A methionine on a helix sits in the middle of this binding site, with glutamates to either side and a loop just beyond. The target is a DUF4160 domain-containing protein from Selenomonadaceae, possibly a single domain of it, and the binder is a 70-residue minibinder.

Target sequence: MPNALIQYMGYLIYFWGGDGSEPVHVHVSKSKQKNATKFWVTSEGIELANDTGSVDKKDMKAILAYLRANRESIIMSWVEFFGKAELKR

Starting binder: NISKKEAIRLLRQLERETKNAKEPAKVVERIYRENGSLSAFPAFYRRLKAMKDGRVAYNYVRRIRHRHFQ

Modelled complex:
Amino acid sequence: MPNALIQYMGYLIYFWGGDGSEPVHVHVSKSKQKNATKFWVTSEGIELANDTGSVDKKDMKAILAYLRANRESIIMSWVEFFGKAELKR
Amino acid sequence: NISKKEAIRLLRQLERETKNAKEPAKVVERIYRENGSLSAFPAFYRRLKAMKDGRVAYNYVRRIRHRHFQ
């Protein structure tokens, strides 16, 4: 379960080793867990895929801003781990 | 879509062609135009185009490649 970015505001930002057939995405939570809020890395930005509450509402804007600022690093980490990447439109 | 091999190849191409380029922004524009997979990296494009010295662009691309693919 690789970290996609350096943690931020106590949140881990990661993807699962079994996710390689999906478009690029990250899970965000304070501890690695099966049911974490998920974000797609799209061709143009970051899109909330599923909100499970693992990101506090007060932190959501800051988390989105961090993901957007580091979008390209997420993609490169994914390519490094899985050998390829597809982005959701 | 982008593969690891393609990502490394494109980063190395950017390194080679910017290193001694008189107009590195034109080199970056051409490589981006010719390689659609790079459209996923518009922030990298803008940053590279702002680098007016080919050696500066070369060193930046090399650092990115080493950070992710060493």
């Amino acid at each position: 379960m690789p970290n996609a970015l350096i943690q931020y505001m106590g949140y881990l930002i990661y993807f699962w080793g079994g996710d390689g057939s999906e478009p690029v995405h990250v899970h965000v939570s304070k501890s690695k867990q099966k049911n974490a809020t998920k974000f797609w890395v799209t061709s143009e930005g970051i899109e909330l895929a599923n909100d499970t509450g693992s990101v506090d509402k007060k932190d959501m804007k800051a988390i989105l801003a961090y993901l957007r600022a580091n979008r390209e690093s997420i993609i490169m980490s994914w390519v490094e781990f899985f050998g390829k990447a597809e982005l959701k439109r | 879509n982008i593969s690891k091999k393609e990502a490394i190849r494109l980063l190395r191409q950017l390194e080679r062609e910017t290193k001694n380029a008189k107009e590195p922004a034109k080199v970056v524009e051409r490589i981006y135009r010719e390689n659609g997979s790079l459209s996923a990296f518009p922030a990298f494009y803008r940053r590279l185009k702002a680098m007016k010295d080919g050696r500066v662009a070369y060193n930046y691309v090399r650092r990115i490649r080493h950070r992710h693919f060493q």

That methionine is the target's M76, touched at the start by binder residues F41, H68 and F69. The backbone of binder A40, A43 and F44 hydrogen-bonds to target R71 and E72, while the binder's N-terminus lies along the target loop from G83 to E86. All structures and outcomes here are computed, and none comes from an experiment.

What does A43→F do in the binder's fourth helix? The mutant ranks far worse than the start. A43 bonds to target E72 through its backbone, and with phenylalanine there the binder cannot be placed reliably. A rigid aromatic ring may obstruct that close approach.

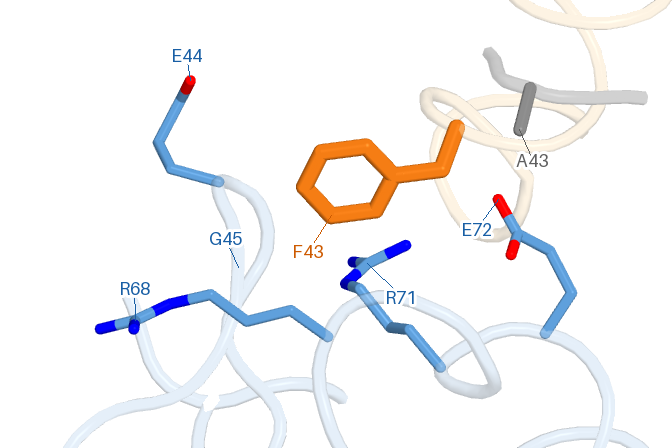
A43→F near target E44, G45, R68, R71 and E72, with the old side chain gray, the new one orange and target residues blue. Only one of the repeated predictions is pictured each time, with dashes for its possible hydrogen bonds; the description keeps to bonds found in a majority of the models.

How does K4→A, in the first helix, fare? It is predicted to diminish binding sharply. K4 rests against target V79 and G83 and shares a backbone hydrogen bond with G83. Alanine could still make that bond, yet the mutant has no dependable pose, which suggests that lysine's long side chain matters.

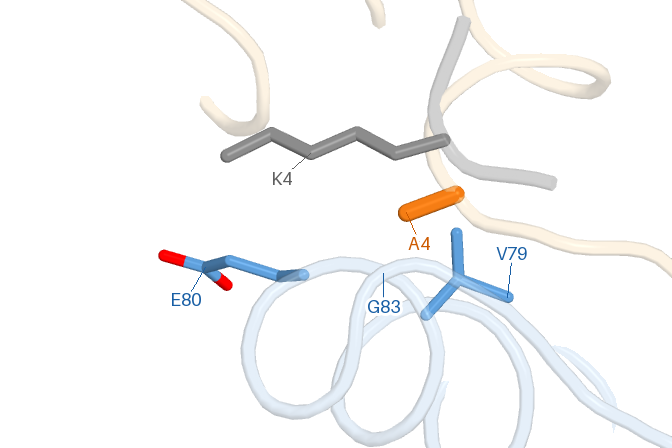
K4→A, overlaid on the earlier pose, with target V79, E80 and G83.

What about F41→V, in the loop before the fourth helix? It underperforms badly in silico. The ring of F41 lies across target E72, I75 and M76. Valine is also hydrophobic but probably too short to span them, and the binder's position becomes uncertain.

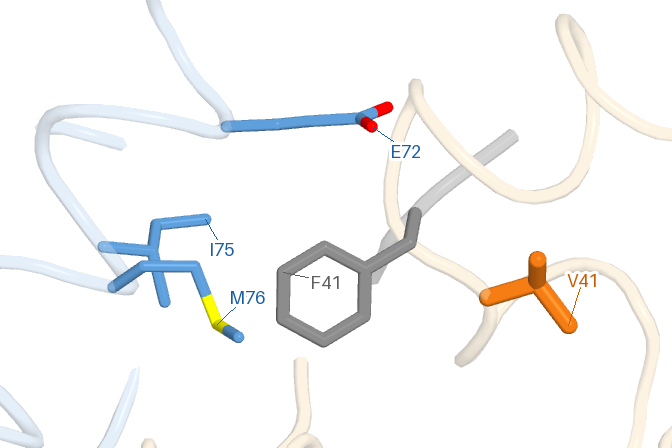
F41→V, overlaid on the earlier pose, with target E72, I75 and M76.

What happens with F44→M + Y58→A, in the fourth and fifth helices? The pair is predicted to boost binding greatly, and this mutant replaces the start as the current lead. M44 keeps the backbone bond that F44 makes to target E72, and position 58 has no lasting target contact before or after. Elsewhere, binder L11 now settles against target M76. Removing aromatic bulk may let the helices sit differently, but neither edit can be credited alone.

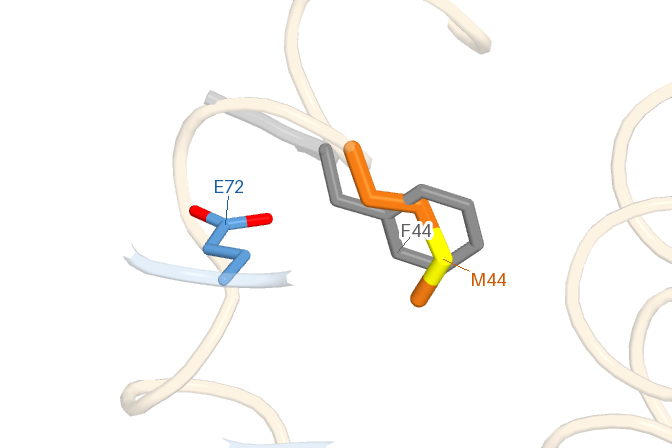
F44→M beside target E72.

With both edits carried forward, how does M44→Y + H68→Y compare? It ranks far worse than the current lead. M44 bonds through its backbone to target E72, and H68, in the fifth helix, leans on target S73 and M76. The mutant yields no trustworthy complex. Either larger side chain could be crowding its surroundings.

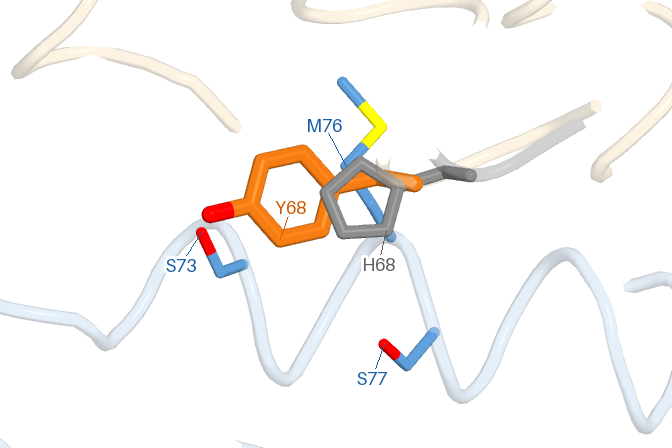
H68→Y, overlaid on the earlier pose, with target S73, M76 and S77.

What does K4→Y bring? It is expected to reduce affinity steeply. In the current lead, K4 lies along target V79, E80 and G83, whereas the tyrosine mutant finds no convincing placement. Since alanine also fares poorly, the position seems to suit a long, flexible chain, perhaps helped by a positive charge near E80.

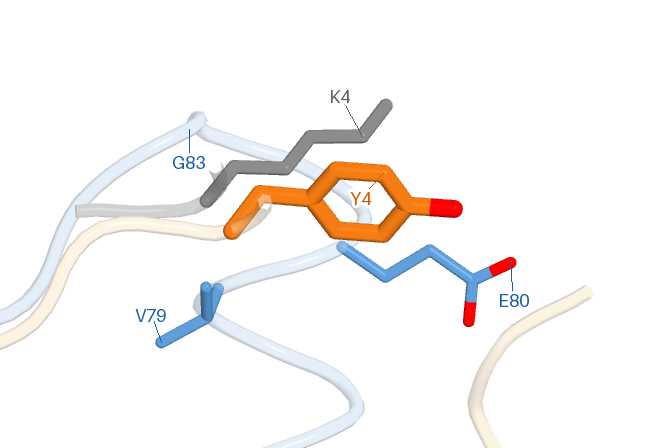
K4→Y with target V79, E80 and G83.

Where does F41→Q + A43→R land? In silico it underperforms by a wide margin. The ring covering target E72, I75 and M76 gives way to a polar amide, and the alanine bonded to E72 becomes long and positive. No clear pose remains. Losing the ring could be enough, given the valine result, but the edits are not separated here.

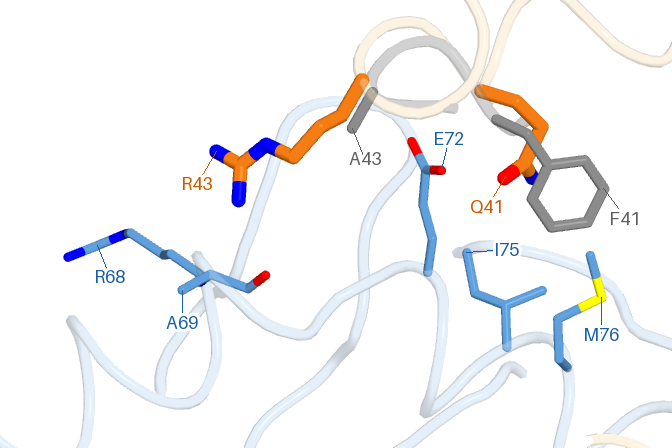
F41→Q + A43→R, overlaid on the earlier pose, with target R68, A69, E72, I75 and M76.

And F69→A, in the fifth helix? This edit is predicted to diminish binding severely. F69 covers target M76, V79 and E80, and with alanine the modelled complex is unreliable. A methyl group presumably leaves much of that largely nonpolar patch bare.

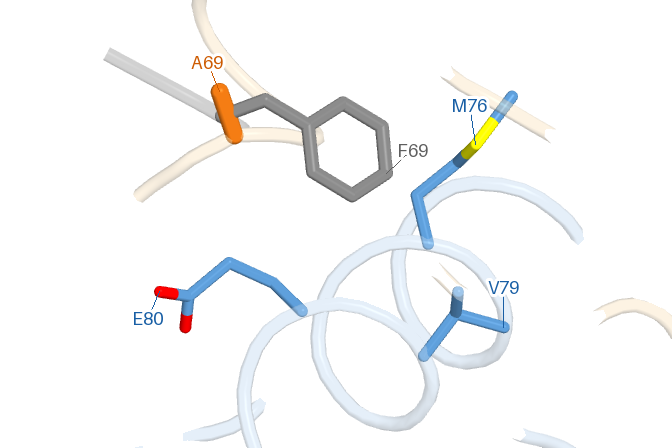
F69→A, overlaid on the earlier pose, with target M76, V79 and E80.

How does F41→H turn out? The mutant ranks far worse, and the contacts with target E72, I75 and M76 give way to an uncertain pose. Histidine is aromatic, but smaller and more polar than phenylalanine. Together with valine and glutamine, it suggests that this position needs both size and hydrophobicity.

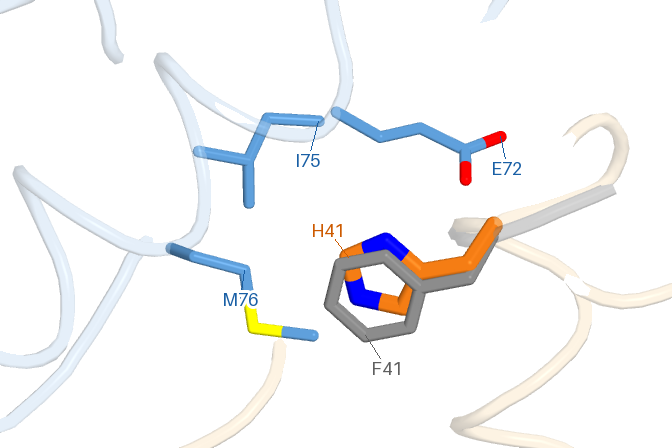
F41→H, overlaid on the earlier pose, with target E72, I75 and M76.

What follows from P42→N, at the start of the fourth helix? It is expected to reduce affinity greatly. P42 only grazes target R71 and E72, so contacts do not explain why the mutant lacks a settled pose. Proline restricts the backbone and may hold the neighboring binder residues in position.

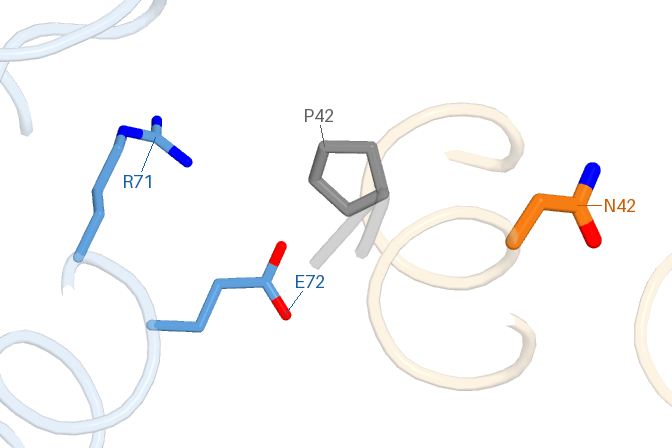
P42→N, overlaid on the earlier pose, with target R71 and E72.

What is the effect of N1→H + M44→N? The mutant underperforms heavily in silico. N1, at the binder's tip, touches target E86, and M44 bonds to target E72, but the new contacts cannot be modelled with confidence. Asparagine favors helices less than methionine and might unsettle the fourth helix, though either edit could be responsible.

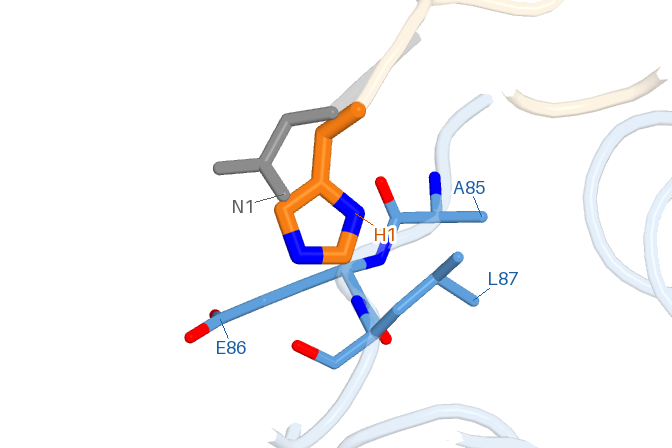
N1→H, overlaid on the earlier pose, with target A85, E86 and L87.

How does A7→L, in the first helix, compare? It is expected to enhance affinity, and the mutant becomes the current lead. Alanine hardly reaches target V79, while leucine presses against it, a hydrophobic pairing that likely explains the gain. Binder I2 also closes onto target V79 and A85, and K4 adds a hydrogen bond to the backbone of target E80. In exchange, binder N1 and L11 lose their packing against target E86 and M76, respectively.

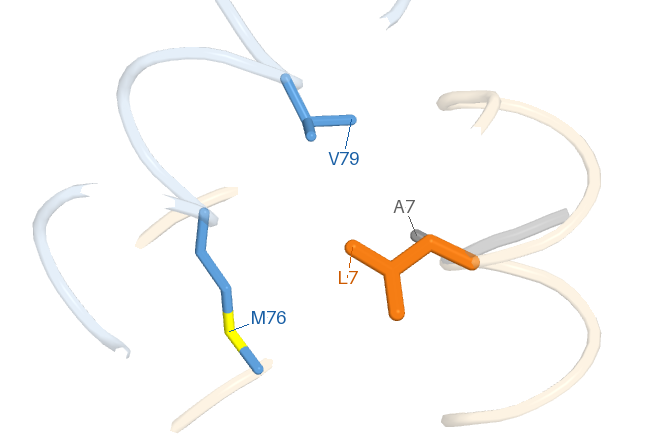
A7→L with target M76 and V79.

With L7 in place, what does F69→K do? It ranks worse than the current lead. Where phenylalanine covers target M76, V79 and E80, lysine merely brushes E80. A salt bridge to E80 does appear, but from binder K4, and it apparently cannot make up for the lost packing. As with alanine, the missing ring is the likely cost.

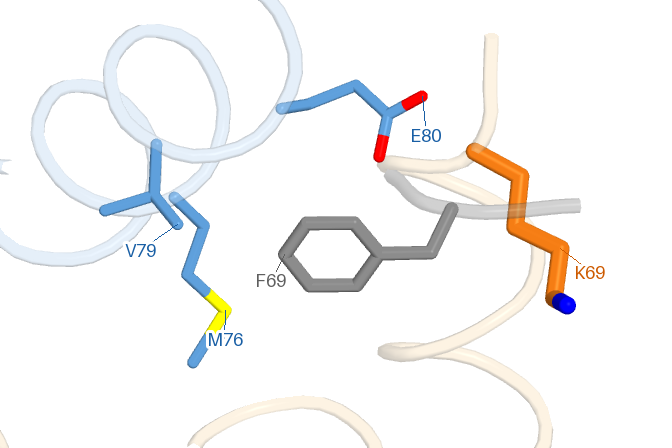
F69→K with target M76, V79 and E80.

What about L11→H, in the first helix? It is predicted to diminish binding. Both side chains only skim target M76, but binder M44 and I64 lose their packing against it, and binder I2 trades target V79 for L87. Leucine may therefore support the surrounding interface in a way that the more polar histidine cannot.

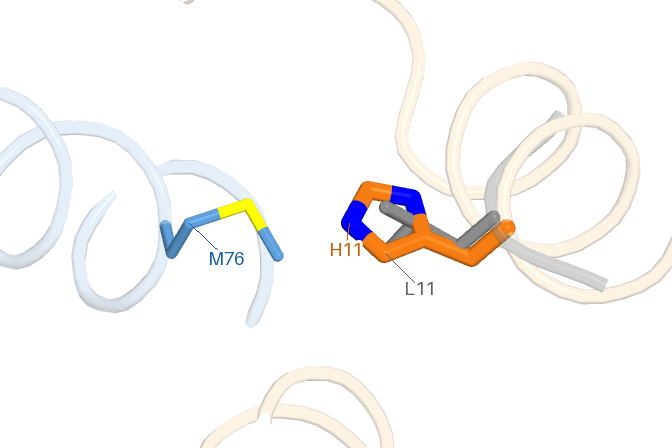
L11→H beside target M76.

How does A43→E fare? It ranks about level with the current lead and is not carried forward. The backbone bond to target E72 persists despite the like charges. Size alone thus seems not to explain the phenylalanine result, and a flexible chain may simply turn aside, although the two edits are made on different leads.

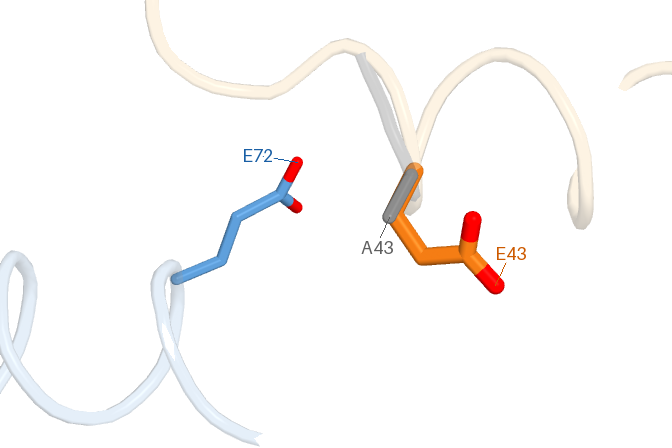
A43→E beside target E72.

What comes of S3→T, in the N-terminal loop? Predicted binding is essentially unchanged, so serine stays. Either residue makes only glancing contact with target V79, G83 and K84. Binder I2 and M44 lose their packing against target A85 and M76, and K4 loses its bond to the backbone of target E80, so these details may be dispensable.

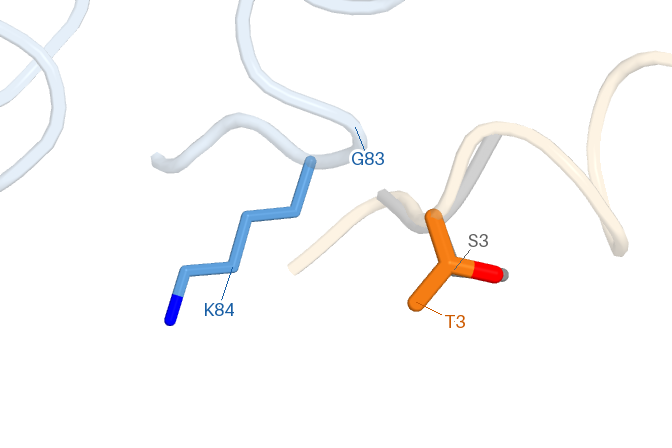
S3→T with target G83 and K84.

The best design overall carries A7→L + F44→M + Y58→A. It ranks far better than the start, and its interface is predicted with confidence.

Final binder: NISKKELIRLLRQLERETKNAKEPAKVVERIYRENGSLSAFPAMYRRLKAMKDGRVAANYVRRIRHRHFQ

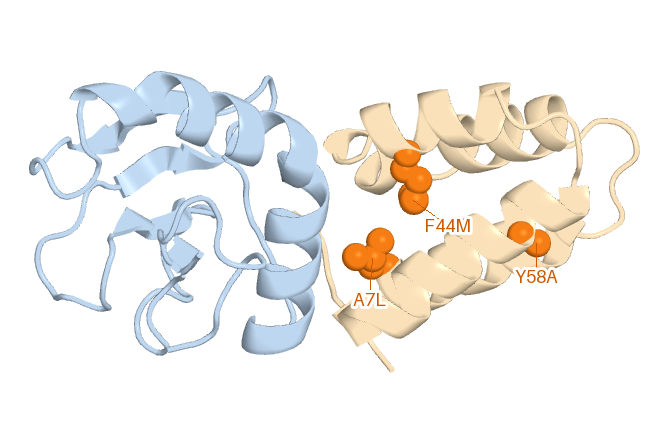
The final complex, with the target pale blue, the binder pale orange and side chains that differ from the start as orange spheres.

Against this target, the predictions favor hydrophobic cover over I75, M76 and V79. On the binder, that means phenylalanines at 41 and 69 and leucine at 7, with M44, I64 and H68 around the target's methionine and L11 in support. M44 is favored in combination with A58, their separate effects being unknown.

The predictions also favor backbone hydrogen bonds at both ends of that patch: binder A40, A43 and M44 to target R71 and E72, and binder I2 and K4 to target A85 and G83. Binder position 4 does best with lysine and 42 with proline, while 3 tolerates threonine and 43 glutamate. The changes to avoid are smaller or more polar residues at 41 and 69, alanine or tyrosine at 4, histidine at 11, asparagine at 42 and phenylalanine at 43.